Client: The target is a DUF59 domain-containing protein from a Geodermatophilaceae bacterium, and the binder is a nanobody. Every structure and binding effect discussed here is computed; nothing has been measured. Residues are counted straight along each chain, not by an antibody scheme.
Target sequence: MTKPATLDEARNAKPALLAALAGDARVNGVGLGYDPAAGYLLKVNVTVPEAADVVPAVVAGVPVRTEVVGTIRPQ
Starting nanobody: EVQLQASGGGLVQAGGSLRLSCAASGSDFDVFIMAWYRQSPGKERELVAKSFDRVKRYADSVKGRFTISNDAAKNTVDLQMNSLKPEDTAVYYCNAIAFEISGGSATMDDVWGQGTQVTVSS

Predicted starting complex, target first:
């Protein structure tokens, strides 16, 4: 059984995930998230479902969740 | 500490091929991203190819000619360069984003190898 990821682990993994996804215009952003079973995690917002294929599922033991957001974000 | 060792550069005629290799070494580390960059005189360093997880990404100028491949068991990444052009002449650098494990936690390292010269003559 894997341990839930901590906040510090998620913060430490975020720069590596940003480096992996750099230059892909379909990636809107990377943020922190929390799930009671998994602990802290990273969230990746993408503009199209196909972009999920390039998002790692785990970085440094921290789970990564991909969410599809629209192609236009109202302010 | 993670260290990178690059090899395989040299001089080749246009249309020829070269294979670059980069090996990561150290204790208690996992490599997350391996990449090749290049820098020509008077130009900024540019990404040539990167590999992470099952994903490979290439600069437009090398697509179809260069192939990045990795062997996770050996912690190596190779760049097969085919159909070389004089424009590919540059110093090639290997780069890794790796996690070192110390005291039960992981630390991210952004590590660069020594450059290796690739020269393509016309």
């Amino acid at each position: 059984m894997t341990k839930p990821a901590t906040l510090d682990e998620a913060r430490n993994a975020k720069p590596a995930l940003l480096a992996a996804l750099a230059g892909d215009a379909r990636v809107n952003g990377v943020g922190l998230g929390y799930d009671p079973a998994a602990g802290y995690l990273l969230k990746v917002n993408v503009t199209v479902p196909e972009a999920a294929d390039v998002v790692p599922a785990v970085v440094a033991g921290v789970p990564v969740r991909t969410e599809v957001v629209g192609t236009i974000r109202p302010q | 500490e993670v260290q990178l060792q690059a090899s395989g550069g040299g001089l080749v005629q246009a249309g020829g091929s070269l294979r670059l290799s980069c090996a990561a070494s150290g204790s208690d580390f996992d490599v997350f991203i391996m990449a090749w960059y290049r820098q020509s005189p008077g130009k900024e360093r540019e990404l040539v190819a990167k590999s992470f997880d099952r994903v490979k990404r290439y600069a437009d100028s090398v697509k179809g000619r260069f192939t990045i491949s990795n062997d996770a068991a050996k912690n190596t990444v190779d760049l097969q360069m085919n159909s070389l052009k004089p424009e590919d002449t540059a110093v090639y650098y290997c780069n890794a984003i790796a996690f070192e494990i110390s005291g039960g936690s992981a630390t991210m390292d952004d590590v660069w190898g020594q450059g290796t010269q690739v020269t393509v003559s016309s």
The first trial makes two replacements in CDR2, Val55→Thr and Lys56→Arg. What do the old residues touch, and what happens?

Consultant: Val55 lies against the target's Val54, while Lys56 has no steady target contact. The pair ranks higher than the start and becomes the current lead. Thr55 still sits against Val54, Arg56 still touches nothing steadily, and the binder's neighbouring Asp53 now meets the target's Pro56. That extra contact may help, but the trial cannot say which replacement earns the gain.

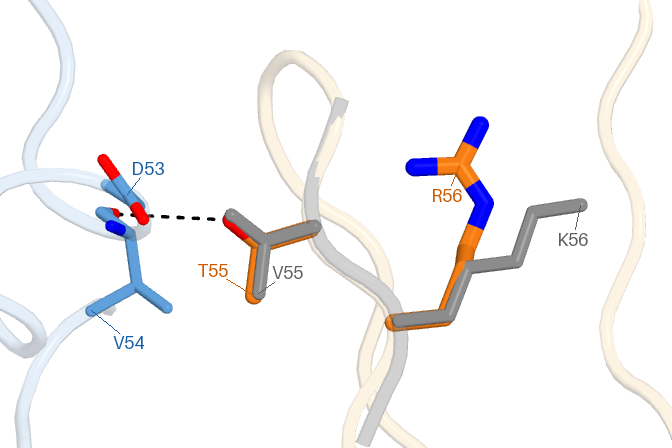
Val55→Thr and Lys56→Arg, with the old side chains in gray, the new ones in orange and the target's Asp53 and Val54 in blue. Dashes in these pictures mark polar contacts in a single prediction; the discussion ignores those that don't recur across predictions.

Client: Next come Lys50→Arg in CDR2 and Ala106→Asn in CDR3. What is at stake?

Consultant: The side chain of Lys50 hydrogen-bonds to the target's backbone at Ala19, Ala20 and Ala22. Ala106 only grazes the target's Asn12. Predicted binding is far weaker with both replacements, so the current lead stays. The model finds no dependable placement for the variant, so its new contacts cannot be read. Arginine keeps lysine's positive charge but is larger, which may not suit this spot; Asn106 could also share the blame.

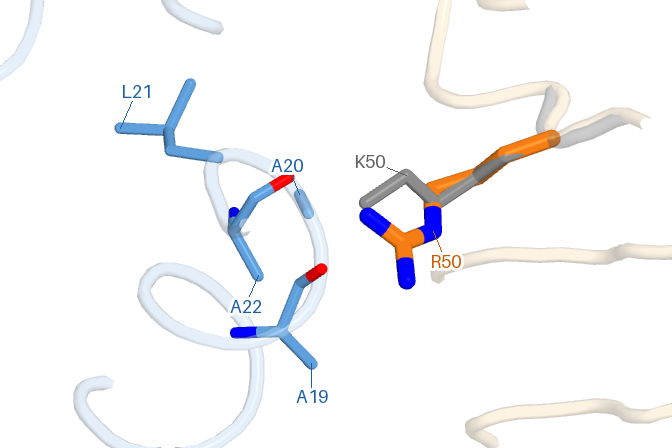
Lys50→Arg, laid onto the earlier design's pose, near the target's Ala19, Ala20, Leu21 and Ala22.

Client: Suppose position 50 becomes aromatic instead: Lys50→Phe, together with Met108→Trp in CDR3?

Consultant: Lys50 has the same three backbone hydrogen bonds to lose, and Met108 rests on the target's Pro15 and Ala16. The predicted effect is strongly negative, and the lead is unchanged. Again the binding pose is uncertain. Phenylalanine's side chain cannot hydrogen-bond as lysine's does, a likely part of the loss, though the much bulkier Trp108 is not cleared.

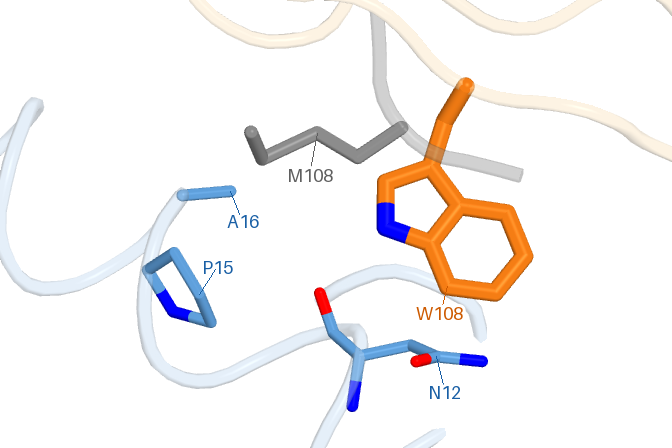
Met108→Trp, laid onto the earlier design's pose, near the target's Asn12, Pro15 and Ala16.

Client: Two CDR3 replacements follow, Ile97→Trp and Met108→Val. How do they fare?

Consultant: Ile97 sits on the target's Ala16, and Met108 covers Pro15 and Ala16. The pair ranks far lower than the current lead, which is kept. No trustworthy set of new contacts emerges. Tryptophan is much larger than isoleucine and may be too big beside Ala16, but the two changes are not separated.

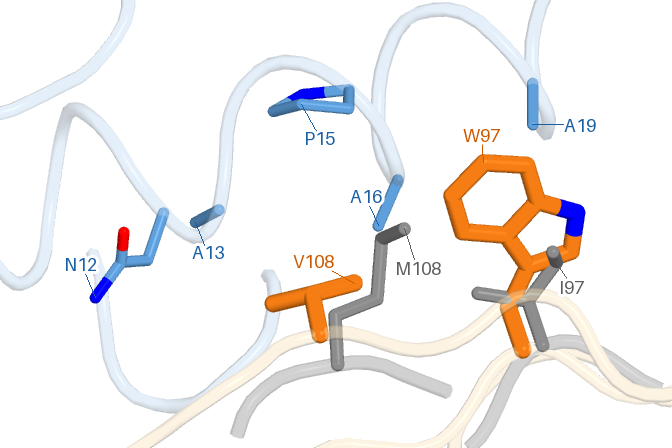
Ile97→Trp and Met108→Val near the target's Asn12, Ala13, Pro15, Ala16 and Ala19.

Client: Now two aromatic residues are exchanged for aliphatic ones, Phe32→Ile in CDR1 and Phe99→Leu in CDR3. What do the phenylalanines do?

Consultant: Phe32 presses against the target's Ala16, Ala20, Pro56 and Val59. Phe99 covers Ala13, Ala16, Val59 and Ala60. Replacing both is expected to reduce affinity greatly, and the lead stands. The variant's pose is too uncertain to list contacts. Both new side chains are greasy but lack an aromatic ring, so hydrophobicity alone may not be enough here.

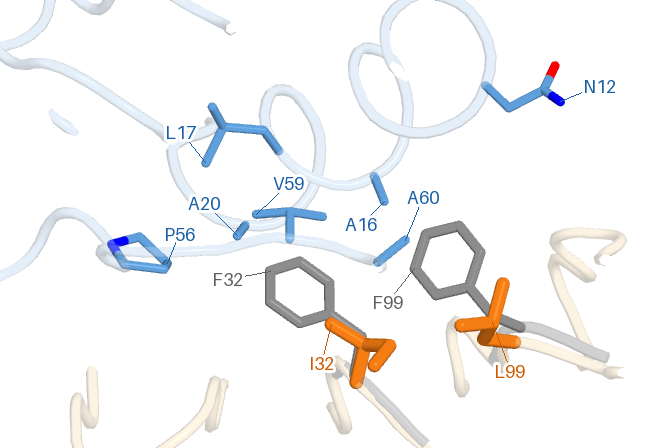
Phe32→Ile and Phe99→Leu, laid onto the earlier design's pose, near the target's Asn12, Ala16, Leu17, Ala20, Pro56, Val59 and Ala60.

Client: Back in CDR2, the trial is Lys50→Phe with Arg57→Leu. What does Arg57 contribute?

Consultant: Its side chain hydrogen-bonds to the target's backbone at Gly23 and forms a salt bridge with Asp24, while Lys50 holds the backbone at Ala19, Ala20 and Ala22. With both replaced, predicted binding is much weaker, and the lead does not change. The model settles on no reliable pose. Two positive, hydrogen-bonding side chains give way to two greasy ones, which probably explains much of the drop without showing which matters more.

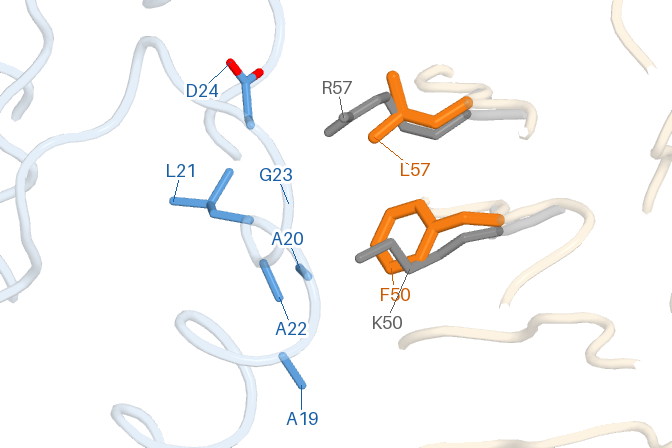
Lys50→Phe and Arg57→Leu, laid onto the earlier design's pose, near the target's Ala19 to Asp24.

Client: Three replacements come together next: Phe32→Met, Phe52→Val and Phe99→Met. Where does Phe52 sit?

Consultant: Phe52, in CDR2, lies on the target's Ala20, Leu21 and Pro56, alongside the surfaces covered by Phe32 and Phe99. The triple replacement ranks far lower, leaving the lead in place. Its contacts cannot be assigned with confidence. Three aromatic rings are lost at once, a plausible cause, but no single position can be singled out.

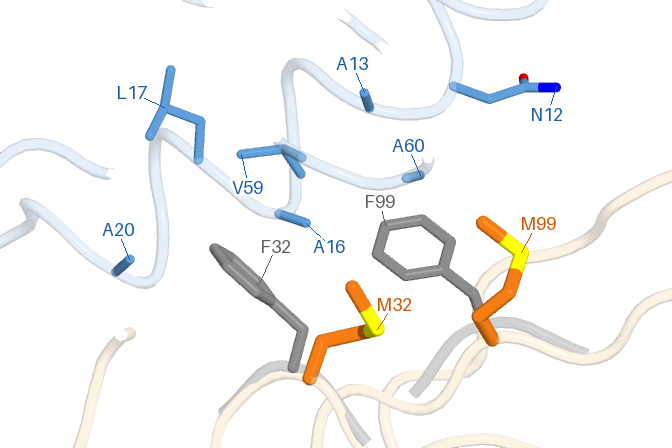
Phe32→Met and Phe99→Met, laid onto the earlier design's pose, near the target's Asn12, Ala13, Ala16, Leu17, Ala20, Val59 and Ala60.

Client: A single replacement in CDR1 now: Ile33→Leu. Does the branching of this side chain matter?

Consultant: Ile33 touches the target's Ala19 and Ala20. The replacement ranks level with the current lead, so it is not carried forward. Leu33 keeps Ala20 but loses Ala19, and Arg57 drops its hydrogen bond to the backbone at Gly23. The similar size and greasiness of the two residues may account for the small overall effect.

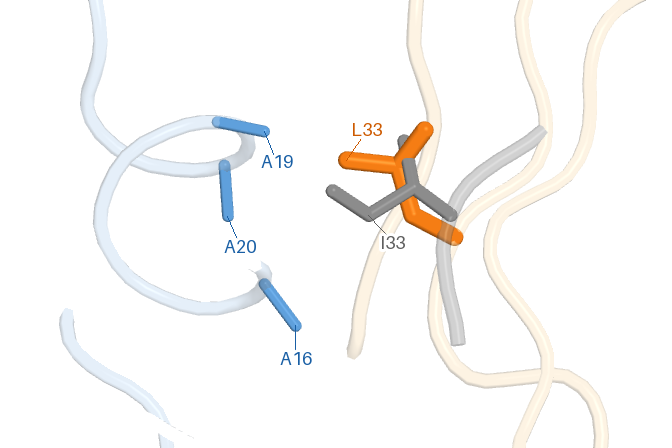
Ile33→Leu near the target's Ala16, Ala19 and Ala20.

Client: The same Ile33→Leu returns with two CDR3 replacements, Ala106→Lys and Met108→Pro. What changes?

Consultant: Before the change, Ile33 touches Ala19 and Ala20, Ala106 grazes Asn12, and Met108 rests on Pro15 and Ala16. The trio is expected to enhance affinity and becomes the current lead. Leu33 meets Ala20, Lys106 lightly touches Asn12 and Ala60, and Pro108 moves its contact to Asn12. Since Ile33→Leu alone makes no real difference, the gain probably depends on the CDR3 replacements, singly or together.

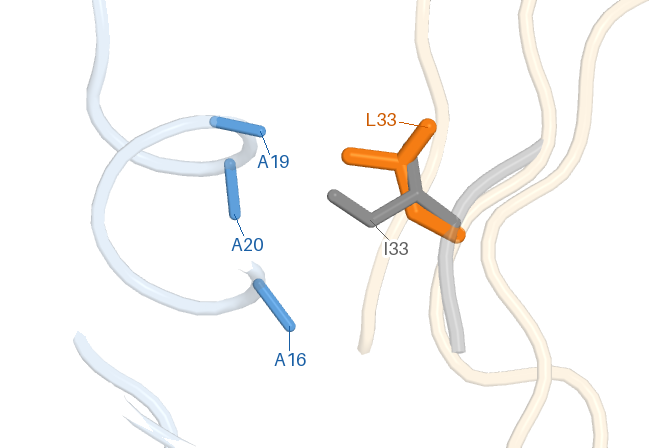
Ile33→Leu near the target's Ala16, Ala19 and Ala20.

Client: On that new lead, Asp109→Val is tried, also in CDR3. Does Asp109 reach the target?

Consultant: No, it has no steady target contact. Even so, predicted binding is stronger, and Val109 joins the lead. The valine does not touch the target steadily either, so the contacts do not explain the improvement. The replacement removes a negative charge, but whether that is the reason remains open.

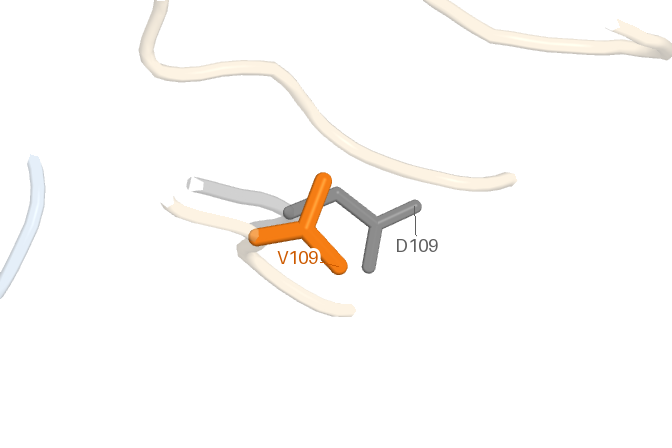
Asp109→Val, where no target residue is close enough to be drawn.

Client: Next are Phe52→Val in CDR2 and Ile97→Leu in CDR3. What do they do to the interface?

Consultant: Phe52 covers Ala20, Leu21 and Pro56, and Ile97 sits on Ala16. The pair ranks far below the current lead, which stays. Val52 retains only Ala20, whereas Leu97 still reaches Ala16. Nearby, Asp53 loses Pro56 and Thr55 loses a hydrogen bond to Val54's backbone, while Leu33 picks up Ala19. Valine's smaller size fits the lost contacts at position 52, though Leu97 may contribute.

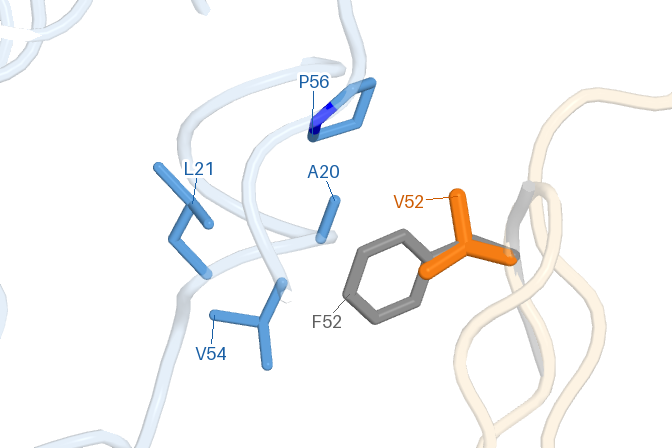
Phe52→Val near the target's Ala20, Leu21, Val54 and Pro56.

Client: Arg57→Tyr is tested by itself. Can an uncharged ring stand in for the arginine?

Consultant: In the current lead, Arg57 hydrogen-bonds to the backbone at Ala22 and Gly23 and lies against Asp24. The predicted effect is neutral, so the lead keeps arginine. Tyr57 gives up the two backbone links but hydrogen-bonds to Asp24 and stays against it. Tyrosine's polar hydroxyl may compensate for the lost charge.

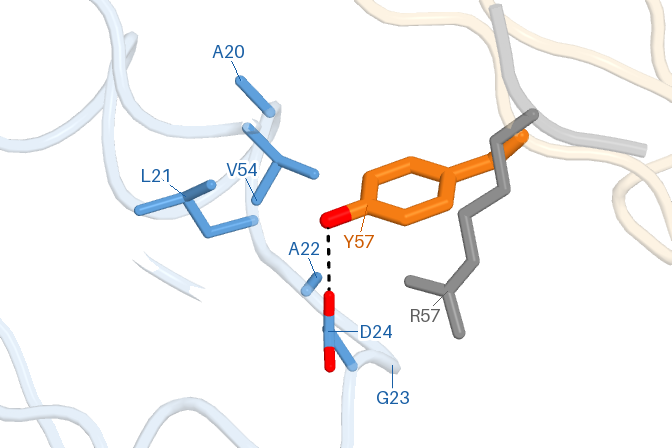
Arg57→Tyr near the target's Ala20 to Asp24 and Val54.

Client: What about Phe32→Leu combined with Lys106→Ala?

Consultant: Phe32 spans Ala16, Ala20, Pro56 and Val59. Lys106 lies against Ala60, and its own backbone hydrogen-bonds to Asn12. Predicted binding falls sharply, and the lead remains. No firm pose is available for the new residues. Leucine lacks phenylalanine's aromatic ring, consistent with the loss, but removing the long lysine side chain may also cost something.

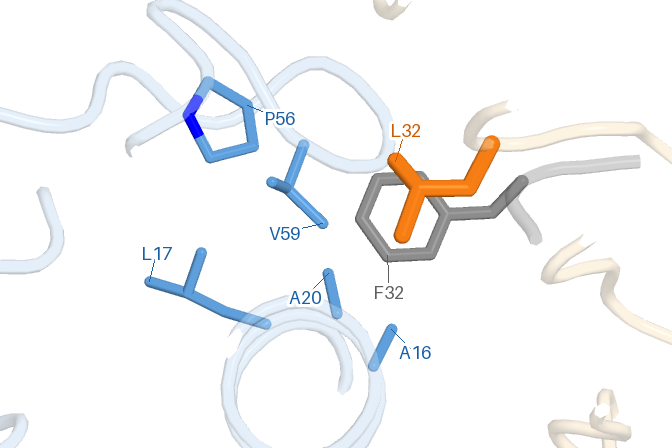
Phe32→Leu near the target's Ala16, Leu17, Ala20, Pro56 and Val59.

Client: A triple follows: Phe32→Asp, Arg57→Lys and Phe99→Leu. How does the model treat it?

Consultant: The two phenylalanines cover the stretch from Ala13 to Ala20 along with Pro56, Val59 and Ala60, while Arg57 holds Ala22, Gly23 and Asp24. The triple is expected to reduce affinity severely, so it is dropped. The new interface is unresolved. A charged aspartate is a poor match for the greasy surface under Phe32, a likely but not isolated cause.

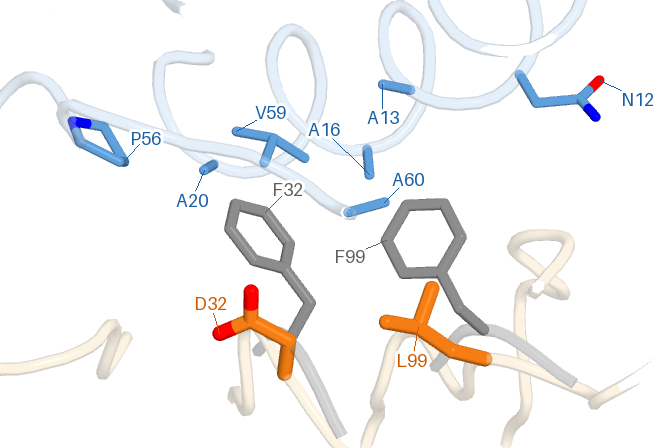
Phe32→Asp and Phe99→Leu, laid onto the earlier design's pose, near the target's Asn12, Ala13, Ala16, Ala20, Pro56, Val59 and Ala60.

Client: Position 33 comes up again, alone: Leu33→Phe. Would a ring help there?

Consultant: Leu33 touches Ala20. With phenylalanine the design ranks far lower, and the lead keeps leucine. Phe33 actually reaches both Ala19 and Ala20, and Ile97 gains Ala19, but Asp53 loses Pro56. More contacts do not mean stronger predicted binding here; the larger ring may be too bulky for the site.

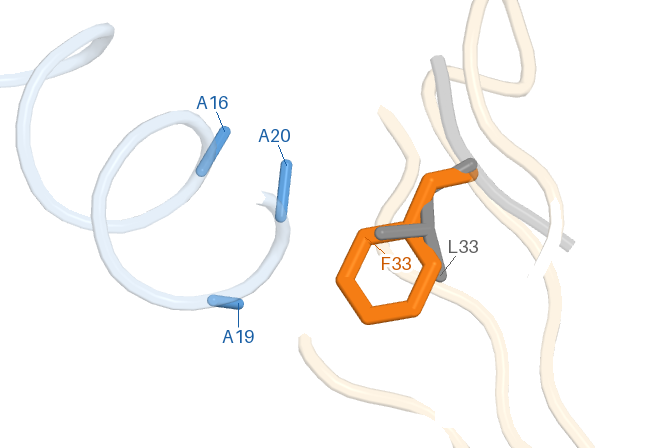
Leu33→Phe near the target's Ala16, Ala19 and Ala20.

Client: Then Phe32→Leu is paired with Arg57→Lys. What survives?

Consultant: Phe32 starts with Ala16, Ala20, Pro56 and Val59, and Arg57 with Ala22, Gly23 and Asp24. The predicted effect is strongly negative, and the lead holds. Leu32 keeps only Ala16 and Val59; Lys57 keeps only the backbone link to Gly23. Lys50 also loses its hydrogen bond at Ala19, and Thr55 its bond at Val54, though Ile97 gains Ala19. Leucine's smaller, nonaromatic side chain fits the reduced coverage, but Lys57 may share in the loss.

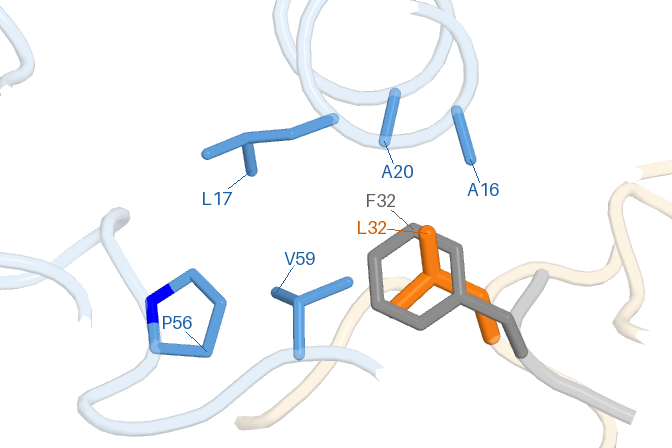
Phe32→Leu near the target's Ala16, Leu17, Ala20, Pro56 and Val59.

Client: Finally for CDR2, Thr55→Val restores the original residue at that position. Is the threonine needed?

Consultant: Thr55 lies against Val54 and hydrogen-bonds to its backbone. The replacement ranks about equal to the lead, which therefore stays as it is. Val55 keeps the contact with Val54 but cannot make the side-chain hydrogen bond. That bond seems to add little to predicted binding in this setting.

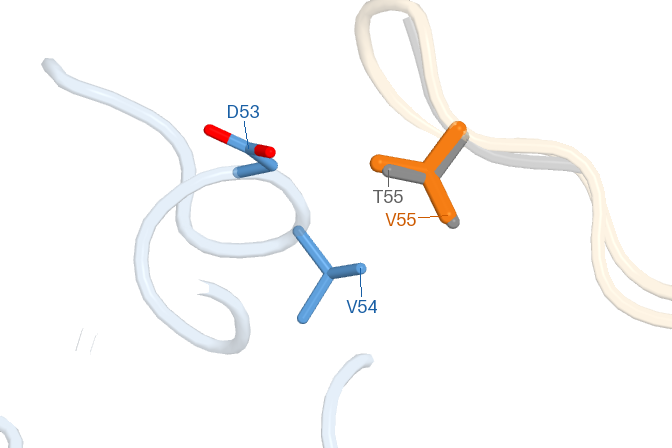
Thr55→Val near the target's Asp53 and Val54.

Client: Which design is the overall best, and how does it differ from the start?

Consultant: It is the lead that carries Leu33, Thr55, Arg56, Lys106, Pro108 and Val109. It ranks far higher than the start, and its modelled interface is confident.
Final nanobody: EVQLQASGGGLVQAGGSLRLSCAASGSDFDVFLMAWYRQSPGKERELVAKSFDRTRRYADSVKGRFTISNDAAKNTVDLQMNSLKPEDTAVYYCNAIAFEISGGSKTPVDVWGQGTQVTVSS

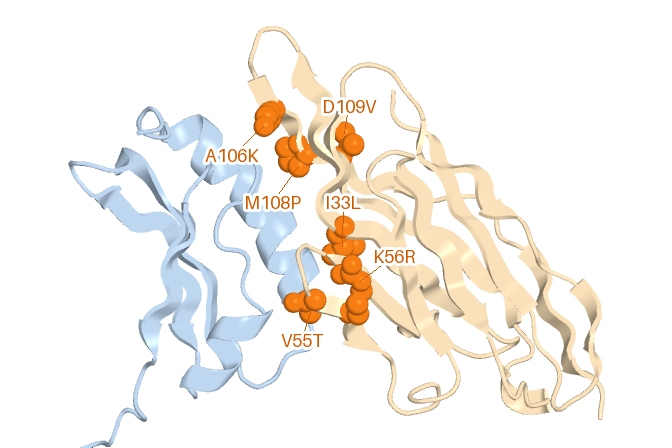
The whole final complex, with the target in pale blue, the binder in pale orange and the side chains that differ from the start as orange spheres.

Client: What, then, does this target want from a binder?

Consultant: The predictions favor aromatic side chains at binder positions 32, 52 and 99, over the target's alanine-rich helices and the nearby Pro56 and Val59. Every trial that replaces one of these phenylalanines ranks far lower, but always alongside other changes, so their separate weights are unknown. Position 33 favors a medium aliphatic residue: isoleucine and leucine are about equal, while phenylalanine alone is sharply worse.

Lysine is favored at position 50, where it holds the target's backbone; arginine and phenylalanine both appear only in failing combinations. Position 57 favors a polar side chain that can engage Asp24 or the adjacent backbone, with arginine and tyrosine equivalent. Position 55 accepts threonine or valine.

In CDR3, a modest aliphatic residue at position 97 looks safer than tryptophan, though neither alternative is tested alone. Lys106 and Pro108 are favored as part of a successful set, and Val109 helps without an explanation from its contacts. The things to avoid are a charge in place of Phe32, extra bulk at position 33, and loss of the polar anchors at positions 50 and 57 together.